# Designing an antibody Fv against ribosomal protein S24e

Target, 30S ribosomal protein S24e from Bacteroidota (residues unprefixed): MKKESKILTLHPEGKKGVNISLTRYEQIKKFIIDTVRTKKEISFGALADLAVSKLTGKFDGKVTWYIVTVKLDLEARRMIERIPGTSPHQLRIPAKKPTDPKK

Starting Fv (heavy H: and light L: chains, each numbered sequentially): VH: EVKLEESGGGLVQPGGSMKLSCVASGIKFKVREMSWVRQSPEKGLEWVAEIRKNPNGVATHYAASVKGRFTISRDDSKSSVYLQMNNLRPEDTGIYYCTTVASYIPNLHYWGQGTSLTVSS VL: DIVLTQSPASLAVSLGQRATISCRASESIDGGPFNQFNWFQQRPGQPPKLLIYATSNLLSGVPARFSGSGSGTDFSLNIHPMEEDDTAMYFCQQLDMDSQTFGGGTKLEIK

Here is the predicted structure of the unmutated complex.
Amino acid sequence: MKKESKILTLHPEGKKGVNISLTRYEQIKKFIIDTVRTKKEISFGALADLAVSKLTGKFDGKVTWYIVTVKLDLEARRMIERIPGTSPHQLRIPAKKPTDPKK
Amino acid sequence: EVKLEESGGGLVQPGGSMKLSCVASGIKFKVREMSWVRQSPEKGLEWVAEIRKNPNGVATHYAASVKGRFTISRDDSKSSVYLQMNNLRPEDTGIYYCTTVASYIPNLHYWGQGTSLTVSS
Amino acid sequence: DIVLTQSPASLAVSLGQRATISCRASESIDGGPFNQFNWFQQRPGQPPKLLIYATSNLLSGVPARFSGSGSGTDFSLNIHPMEEDDTAMYFCQQLDMDSQTFGGGTKLEIK
């Protein structure tokens, strides 16, 4: 029997990640990206509260564990970032600017 | 204000059974992961069981020391979580706390006042 | 199973001085994306209350005199300056997806 696809998560400090279901990873990634984009900035606590509120009973897994695990992976991949100088730290979508030398 | 109130503790003989209840208010109970943690002078704080909702019902997990003897359940319409404890042993003696799960997300981390269970002849 | 060993079991500290409580894990807590390491305070007759989550983050409302640090197998809670209100039991905790363990506790009192 063929096992479901997995992804090895990353950590922004280079710590060991975990192998998790690619399907579950992508569900949580979509939630985080959509929420952070819509809110423009949001604290991790507020993001986690929304995740618990909207995903409990719909997501096959421990929402609180996956939200932290995938959030760290997305930070390591620079798909979200902490906004410097905020307390508590706020999350946002990094600005995508071309690294074109002509600029 | 969040409140978790346990009840159902008391004195029971070894081999007996007891059912604990925990009623929650001030939170959206149906989305919360719930746990039981017990405390005794000899063993300190010890996680016992947890329950969460998933698409197909509930997922439950137990500490090795209670697996097969204890059953955690929930009734979302009553904002309640339960712990059915069978074949009780003296080492199950302690204060049993109802808690919210996910202690790494601080705004979801609540504890009840506890209910006392004594397993003794 | 990760065993947490707290030391000392009991500690008396003069008002205004520094209290340091240690917690050692039987295995390194640096694997996985978020092995959480927490500290709890339990005053007499009360349930435990979270003070510090993820090693060093203070819960809202916790005084700045509390601090947490550590990595790998060695973690500590510091209280400076020690105040009368800080007399309590303190517990460390580690948790992962389906696992939680607690330290044996440290009784802290004013000398």
């Amino acid at each position: 029997m063929k096992k479901e696809s997995k992804i090895l998560t990353l950590h922004p400090e280079g710590k060991k990640g975990v192998n998790i279901s690619l399907t579950r990873y992508e569900q949580i990634k979509k939630f985080i990206i959509d929420t952070v984009r819509t809110k423009k900035e949001i604290s991790f606590g507020a993001l986690a509260d929304l995740a618990v509120s909207k995903l409990t009973g719909k997501f096959d897994g421990k929402v609180t564990w996956y939200i932290v695990t995938v959030k760290l992976d997305l930070e390591a991949r620079r798909m979200i970032e902490r906004i410097p100088g905020t307390s508590p730290h706020q999350l946002r979508i990094p600005a995508k600017k071309p690294t074109d030398p002509k600029k | 204000e969040v409140k978790l109130e346990e009840s159902g503790g008391g004195l029971v003989q070894p081999g007996g059974s007891m059912k604990l209840s925990c009623v929650a208010s001030g939170i959206k109970f149906k989305v919360r992961e719930m746990s039981w943690v017990r405390q005794s002078p000899e063993k300190g704080l010890e996680w016992v069981a947890e329950i969460r909702k998933n698409p197909n019902g509930v997922a439950t997990h137990y500490a090795a020391s209670v697996k097969g003897r204890f059953t955690i359940s929930r009734d979302d319409s009553k904002s309640s979580v339960y712990l059915q404890m069978n074949n009780l042993r003296p080492e199950d003696t302690g204060i049993y706390y109802c808690t919210t799960v996910a202690s790494y997300i601080p705004n979801l981390h609540y504890w009840g006042q506890g209910t006392s269970l004594t397993v003794s002849s | 199973d990760i065993v947490l060993t707290q030391s000392p079991a009991s500690l008396a500290v003069s008002l205004g001085q520094r209290a340091t409580i240690s917690c050692r894990a039987s295995e390194s807590i640096d694997g996985g994306p978020f092995n959480q390491f927490n500290w709890f305070q339990q005053r007499p007759g009360q349930p435990p209350k979270l003070l510090i989550y993820a090693t060093s983050n203070l819960l809202s409302g916790v005084p700045a005199r509390f601090s947490g640090s550590g990595s790998g197998t060695d973690f500590s809670l510091n209280i400076h300056p020690m105040e009368e209100d800080d007399t309590a039991m303190y517990f460390c905790q580690q948790l992962d997806m389906d696992s939680q363990t607690f330290g044996g506790g440290t009784k802290l009192e004013i000398k």

All structures and binding effects here are model predictions, and experiments might show something different.

## 1. What do H:E50->D and L:Q36->Y do to the starting design?

Predicted binding is about the same. In CDR-H2, the shorter H:D50 loses the salt bridge to K62. In CDR-L1, L:Y36 rests against W65 and V68, where glutamine only grazes V68. Loss and gain may cancel. The starting design remains the template, meaning the best design so far.

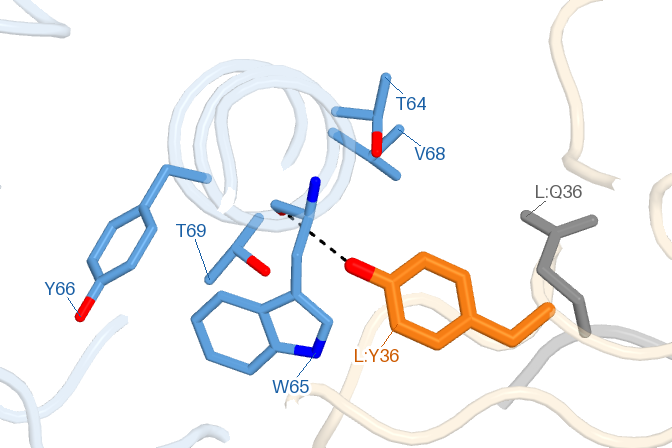
L:Q36->Y near W65 and V68, with the old side chain gray, the new one orange and target residues blue. In every panel, a dashed line is a polar contact in that particular model; only those that persist from model to model count as bonds in the text.

## 2. How do H:N54->T and L:P33->Y fare?

The calculation has no real preference, and the template stays. L:Y33 trades proline's contact with T69 for H11 and L72, apparently without net benefit. H:T54, like the asparagine, sits at the fringe near G57.

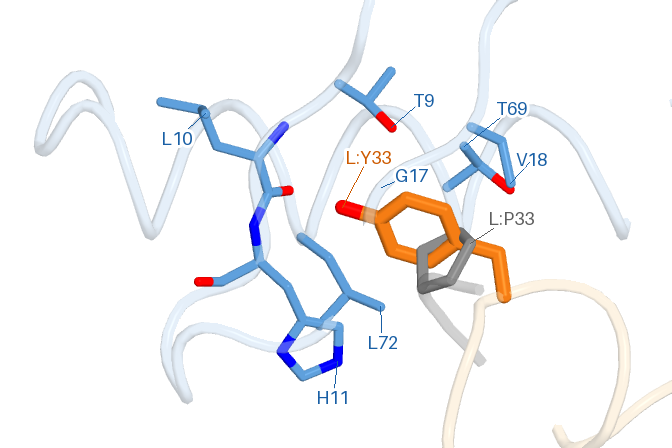
L:P33->Y with H11, T69 and L72.

## 3. What follows from H:R52->S, H:N107->L and L:D96->M?

This variant is predicted to bind far worse, and cannot be placed reliably on the target. In the template, H:R52 lies against G61 and K62 and hydrogen-bonds to the G61 backbone, while the other two positions make only glancing contact. Losing the long arginine is a plausible cause, though this trial does not isolate it.

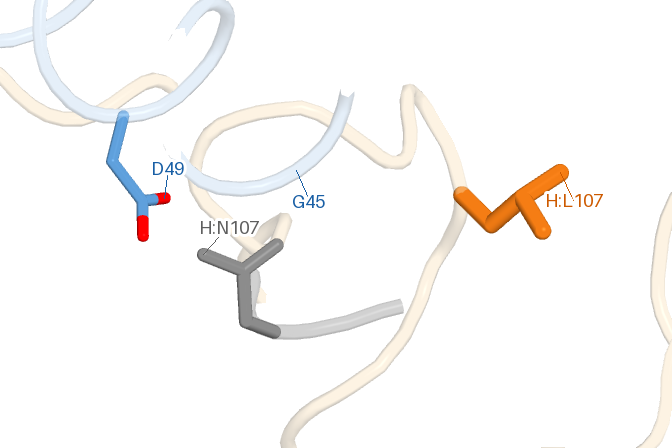
H:N107->L near G45 and D49, overlaid on the template's pose.

## 4. What happens with L:G31->N, L:G32->E and L:P33->Q?

Predicted binding hardly changes, although the pose shifts. CDR-L1 loses its backbone hydrogen bond to K16 and its T69 contact, and L:N31 stays peripheral. Elsewhere H:V31 leaves S53, while H:E33 gains a possibly compensating salt bridge to K62.

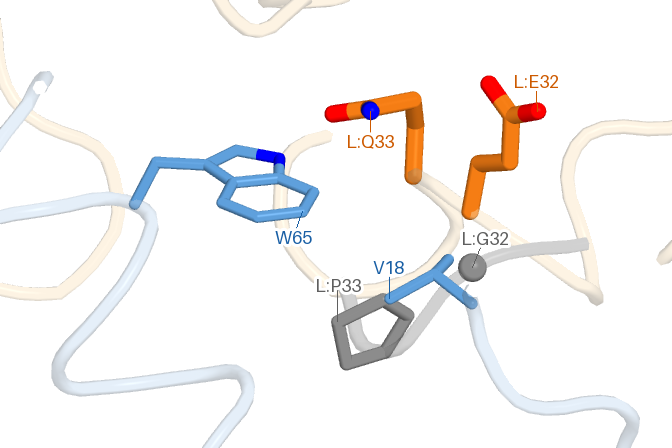
L:P33->Q and L:G32->E near V18 and W65, with the template overlaid on the new pose.

## 5. How do H:R52->Y and L:G32->V compare?

They are predicted to improve binding greatly, and both enter the template. H:Y52 still lies against G61 and K62, without arginine's hydrogen bond. L:V32 gives up glycine's backbone bond to K16 and only brushes K16 and V18. A flat ring may suit the exposed surface around G61, but the contacts do not explain so large a gain, and neither swap can be credited alone.

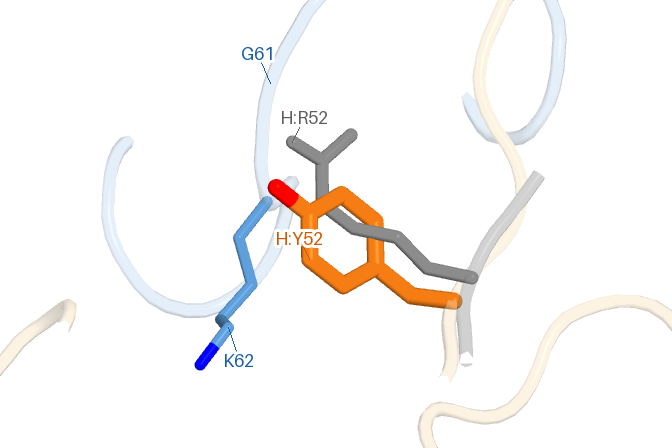
H:R52->Y beside G61 and K62.

## 6. What do H:S103->D and L:G31->Y change?

Predicted binding is much weaker. In CDR-H3, H:D103 loses serine's faint contact with T64. L:Y31 remains peripheral, while L:V32 and L:P33 gain contact with L72. These modest changes leave the size of the drop unexplained.

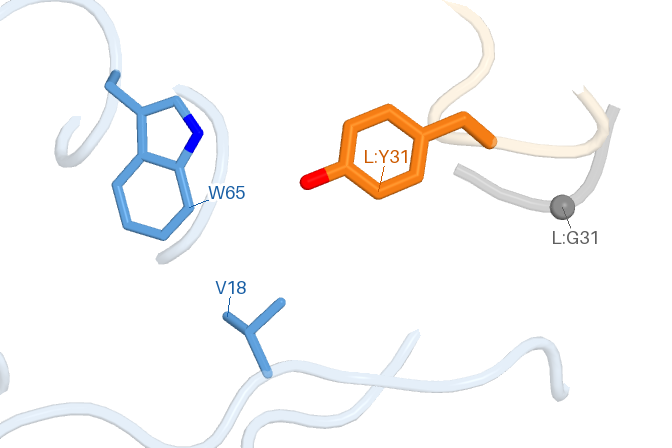
L:G31->Y with V18 and W65, the template overlaid on the new pose.

## 7. What comes of L:P33->R, L:Q36->F and L:M97->E?

The variant is predicted to bind better and becomes the template. L:F36 settles against W65 and V68. In CDR-L3, L:E97 keeps methionine's W65 contact, loses its backbone bond to K62, and touches and hydrogen-bonds to Y66. L:R33 lets go of V18.

Elsewhere, H:Y104 meets V68, L:V32 meets T69 and L:N35 hydrogen-bonds to H11. Fuller coverage of the helix bearing W65 may explain the joint gain.

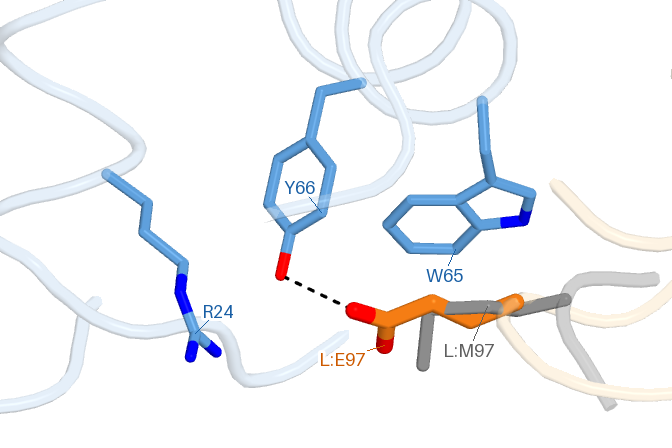
L:M97->E with R24, W65 and Y66.

## 8. How do H:Y104->F, L:V32->S and L:F34->D perform?

The calculation disfavors them. Lacking tyrosine's hydroxyl, H:F104 loses the hydrogen bonds to T64 and W65 and all steady contact. L:S32 exchanges V18 and T69 for a backbone bond to K16, and L:D34 turns a contact with K15 into a salt bridge. The new polar links apparently cannot cover the losses.

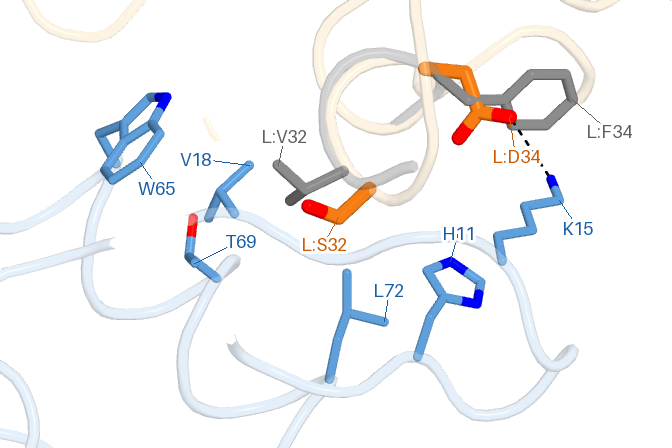
L:V32->S and L:F34->D with K15, V18 and T69.

## 9. What about H:V31->I, H:Y104->I and H:L108->K?

Predicted binding is essentially level, so none is kept. H:I104 replaces tyrosine's hydrogen bonding with nonpolar contact across F44, A48, I67 and V68. H:K108 forms a salt bridge to D49, which leucine only skims. These gains may offset H:I31 leaving S53 and H:E33 losing its bonds to the V63 and T64 backbone.

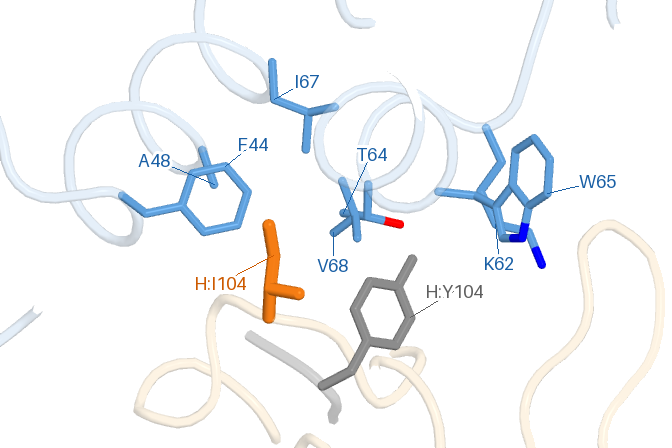
H:Y104->I among F44, A48, T64, I67 and V68.

## 10. What is the effect of H:V31->L and H:P55->K?

They are predicted to impair binding. In CDR-H1, H:L31 loses V52 and the backbone bond to T56. H:K55 gains a backbone bond to F59 but leaves G57, and H:E33 loses its bonds to the target backbone. Branched valine and rigid proline may seat these loops better.

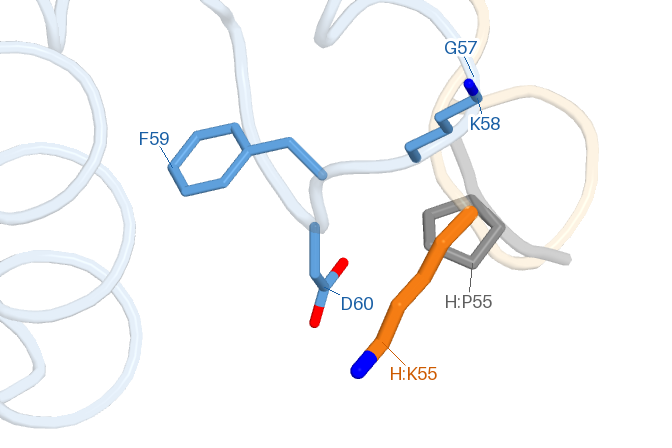
H:P55->K along G57, K58, F59 and D60.

## 11. Where do H:E33->L, H:Y52->Q and H:P55->M lead?

Predicted binding is weaker. H:L33 still touches K62, but its nonpolar side chain cannot make glutamate's hydrogen bonds to V63 and T64. H:Q52 only skims the surface that tyrosine covers, and H:M55 leaves G57. Any of these losses could contribute.

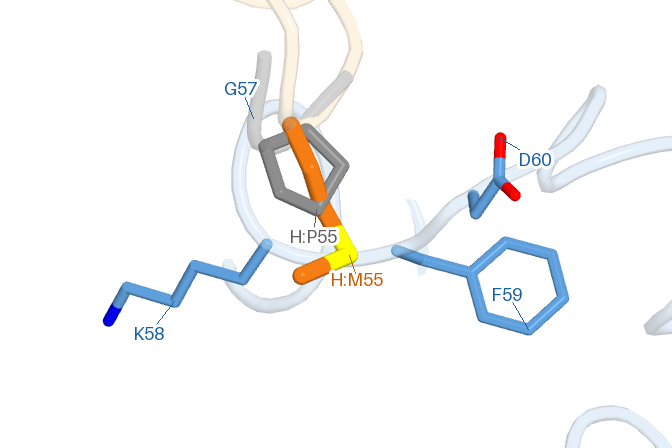
H:P55->M beside target residues G57 to D60.

## 12. How does the template respond to H:K53->Q and L:N35->Y?

With these swaps it is predicted to bind worse. L:Y35 contacts V68, giving up asparagine's hydrogen bond to H11 and contact with L72. H:Q53 sits more firmly on T56 and H:N54 bonds to D60, but H:Y104 loses V68 and H:I105 loses A48. The bulky new ring may disturb CDR-H3.

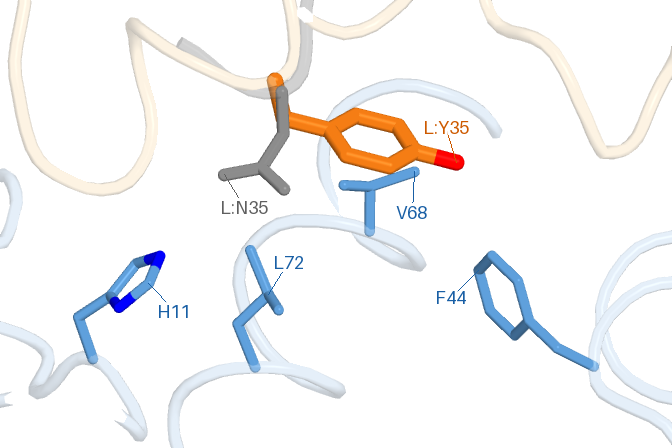
L:N35->Y with H11, V68 and L72.

## 13. What results from L:G31->Y and L:F34->E?

The pair is disfavored by the calculation. Unlike glycine, L:Y31 spreads across H11, K15, K16, G17 and L72 and hydrogen-bonds to T9. L:E34 replaces the ring's contact with K15 by a salt bridge, while L:N35 loses its H11 bond. Added contacts need not help, perhaps because stripping water from polar groups has a cost.

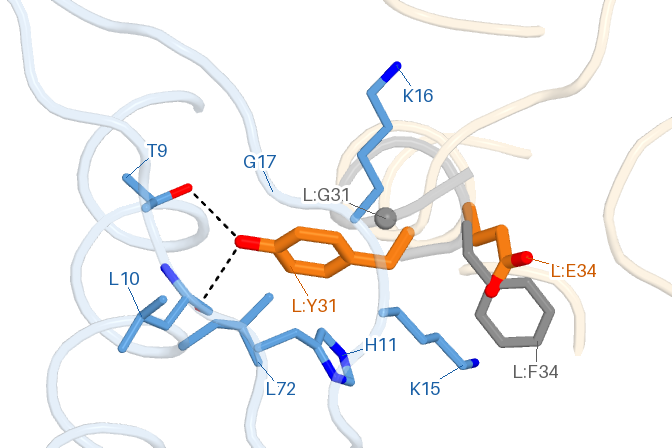
L:G31->Y and L:F34->E with T9, H11, K15 and K16.

## 14. What happens with H:N54->T and L:N35->E?

Predicted binding barely moves, and the template stands. L:E35 reproduces asparagine's hydrogen bond to H11 and contact with L72, suggesting that either polar side chain can serve. H:T54 again stays at the edge of the interface.

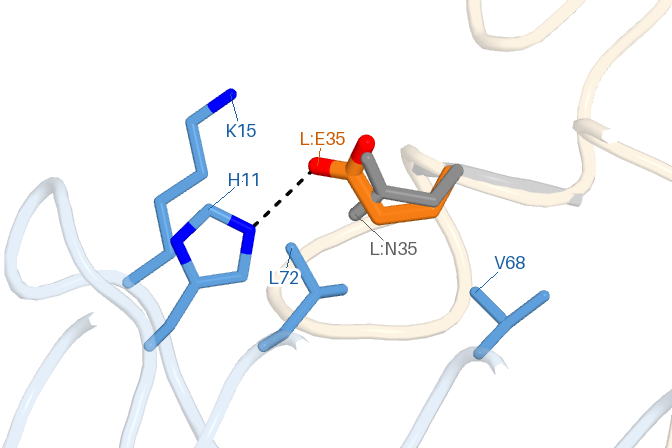
L:N35->E near H11 and L72.

## 15. How do H:Y52->P and L:F34->M fare?

They are predicted to impair binding severely. H:P52 abandons G61 and K62, and L:M34 loses K15. H:V31 also releases T56, and H:P55 releases K58. Proline restricts the backbone and may reshape CDR-H2, though the light-chain swap could share responsibility.

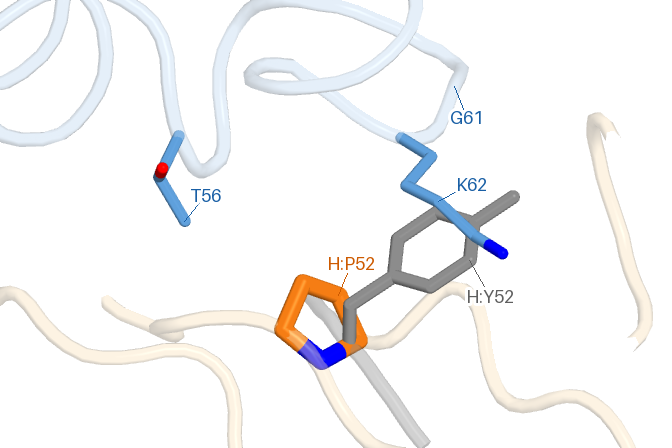
H:Y52->P with T56, G61 and K62.

## 16. What do H:E33->Q, H:Y104->R and L:F36->Y do?

Predicted binding is far weaker. H:Q33 keeps K62 but loses the hydrogen bonds to V63 and T64, and H:R104 holds none of tyrosine's contacts. L:Y36 preserves contact with W65 and V68, so disruption around T64 seems the likelier cause.

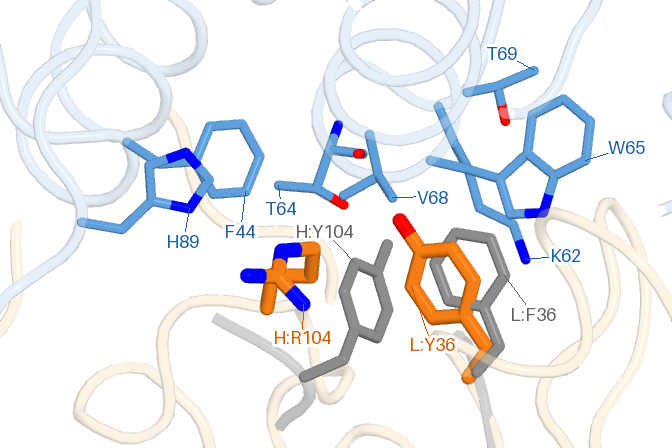
H:Y104->R and L:F36->Y with T64, W65 and V68.

## 17. What follows from H:V31->A and H:I105->T?

This variant is predicted to bind worse. H:A31 keeps its backbone bond to T56 but loses valine's snug fit against V52, S53 and T56. H:T105 retains A48 and loses T64. Both swaps remove nonpolar surface, which probably accounts for the decline.

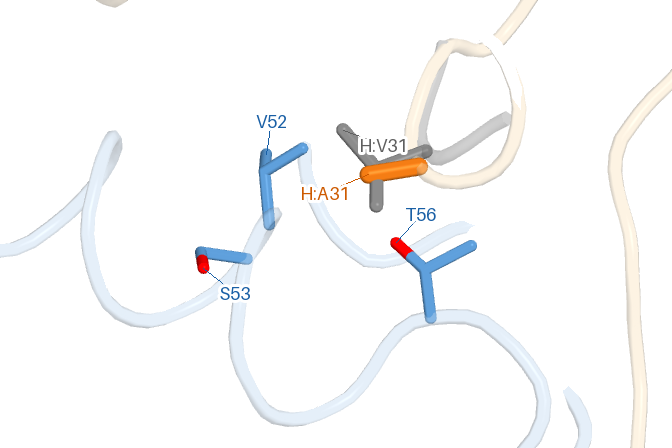
H:V31->A beside V52, S53 and T56.

## What the target wants from a binder

The best design comes from trial 7 and is predicted to bind far better than the start, with a confidently modelled interface. It carries H:R52->Y, L:G32->V, L:P33->R, L:Q36->F and L:M97->E.

Its sequence: VH: EVKLEESGGGLVQPGGSMKLSCVASGIKFKVREMSWVRQSPEKGLEWVAEIYKNPNGVATHYAASVKGRFTISRDDSKSSVYLQMNNLRPEDTGIYYCTTVASYIPNLHYWGQGTSLTVSS VL: DIVLTQSPASLAVSLGQRATISCRASESIDGVRFNFFNWFQQRPGQPPKLLIYATSNLLSGVPARFSGSGSGTDFSLNIHPMEEDDTAMYFCQQLDEDSQTFGGGTKLEIK

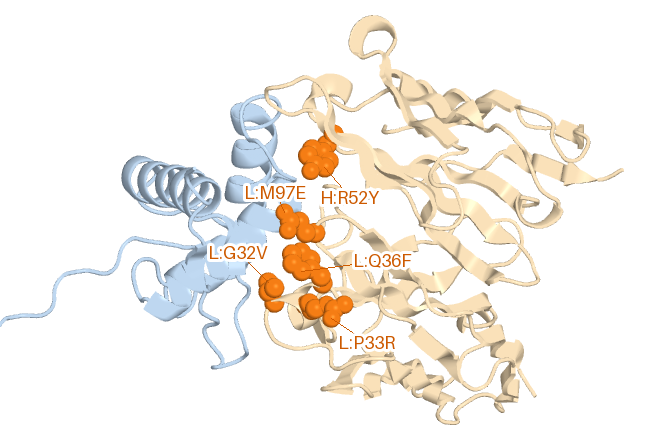
The final complex, with the target pale blue, the binder pale orange and changed side chains as orange spheres.

Every trial combines swaps, so preferences at single positions are inferences. Along the target's V52 to K62 stretch, the predictions favor a beta-branched nonpolar residue at H:31, tyrosine at H:52 and proline at H:55. Around T64, they favor glutamate at H:33, isoleucine at H:105 and a hydrogen-bonding tyrosine at H:104, where isoleucine is tolerated in one combination.

On the light chain, they favor an aromatic L:36 against W65 and V68, together with glutamate at L:97 for Y66. Valine at L:32 covers V18 and T69, phenylalanine at L:34 meets K15, and asparagine or glutamate at L:35 bonds to H11.

The predictions disfavor combinations that put serine, glutamine or proline at H:52, replace H:E33, place tyrosine at L:31 or L:35, or make L:34 acidic. Overall, they favor preserving the fit from G61 through V68 over adding salt bridges to K15.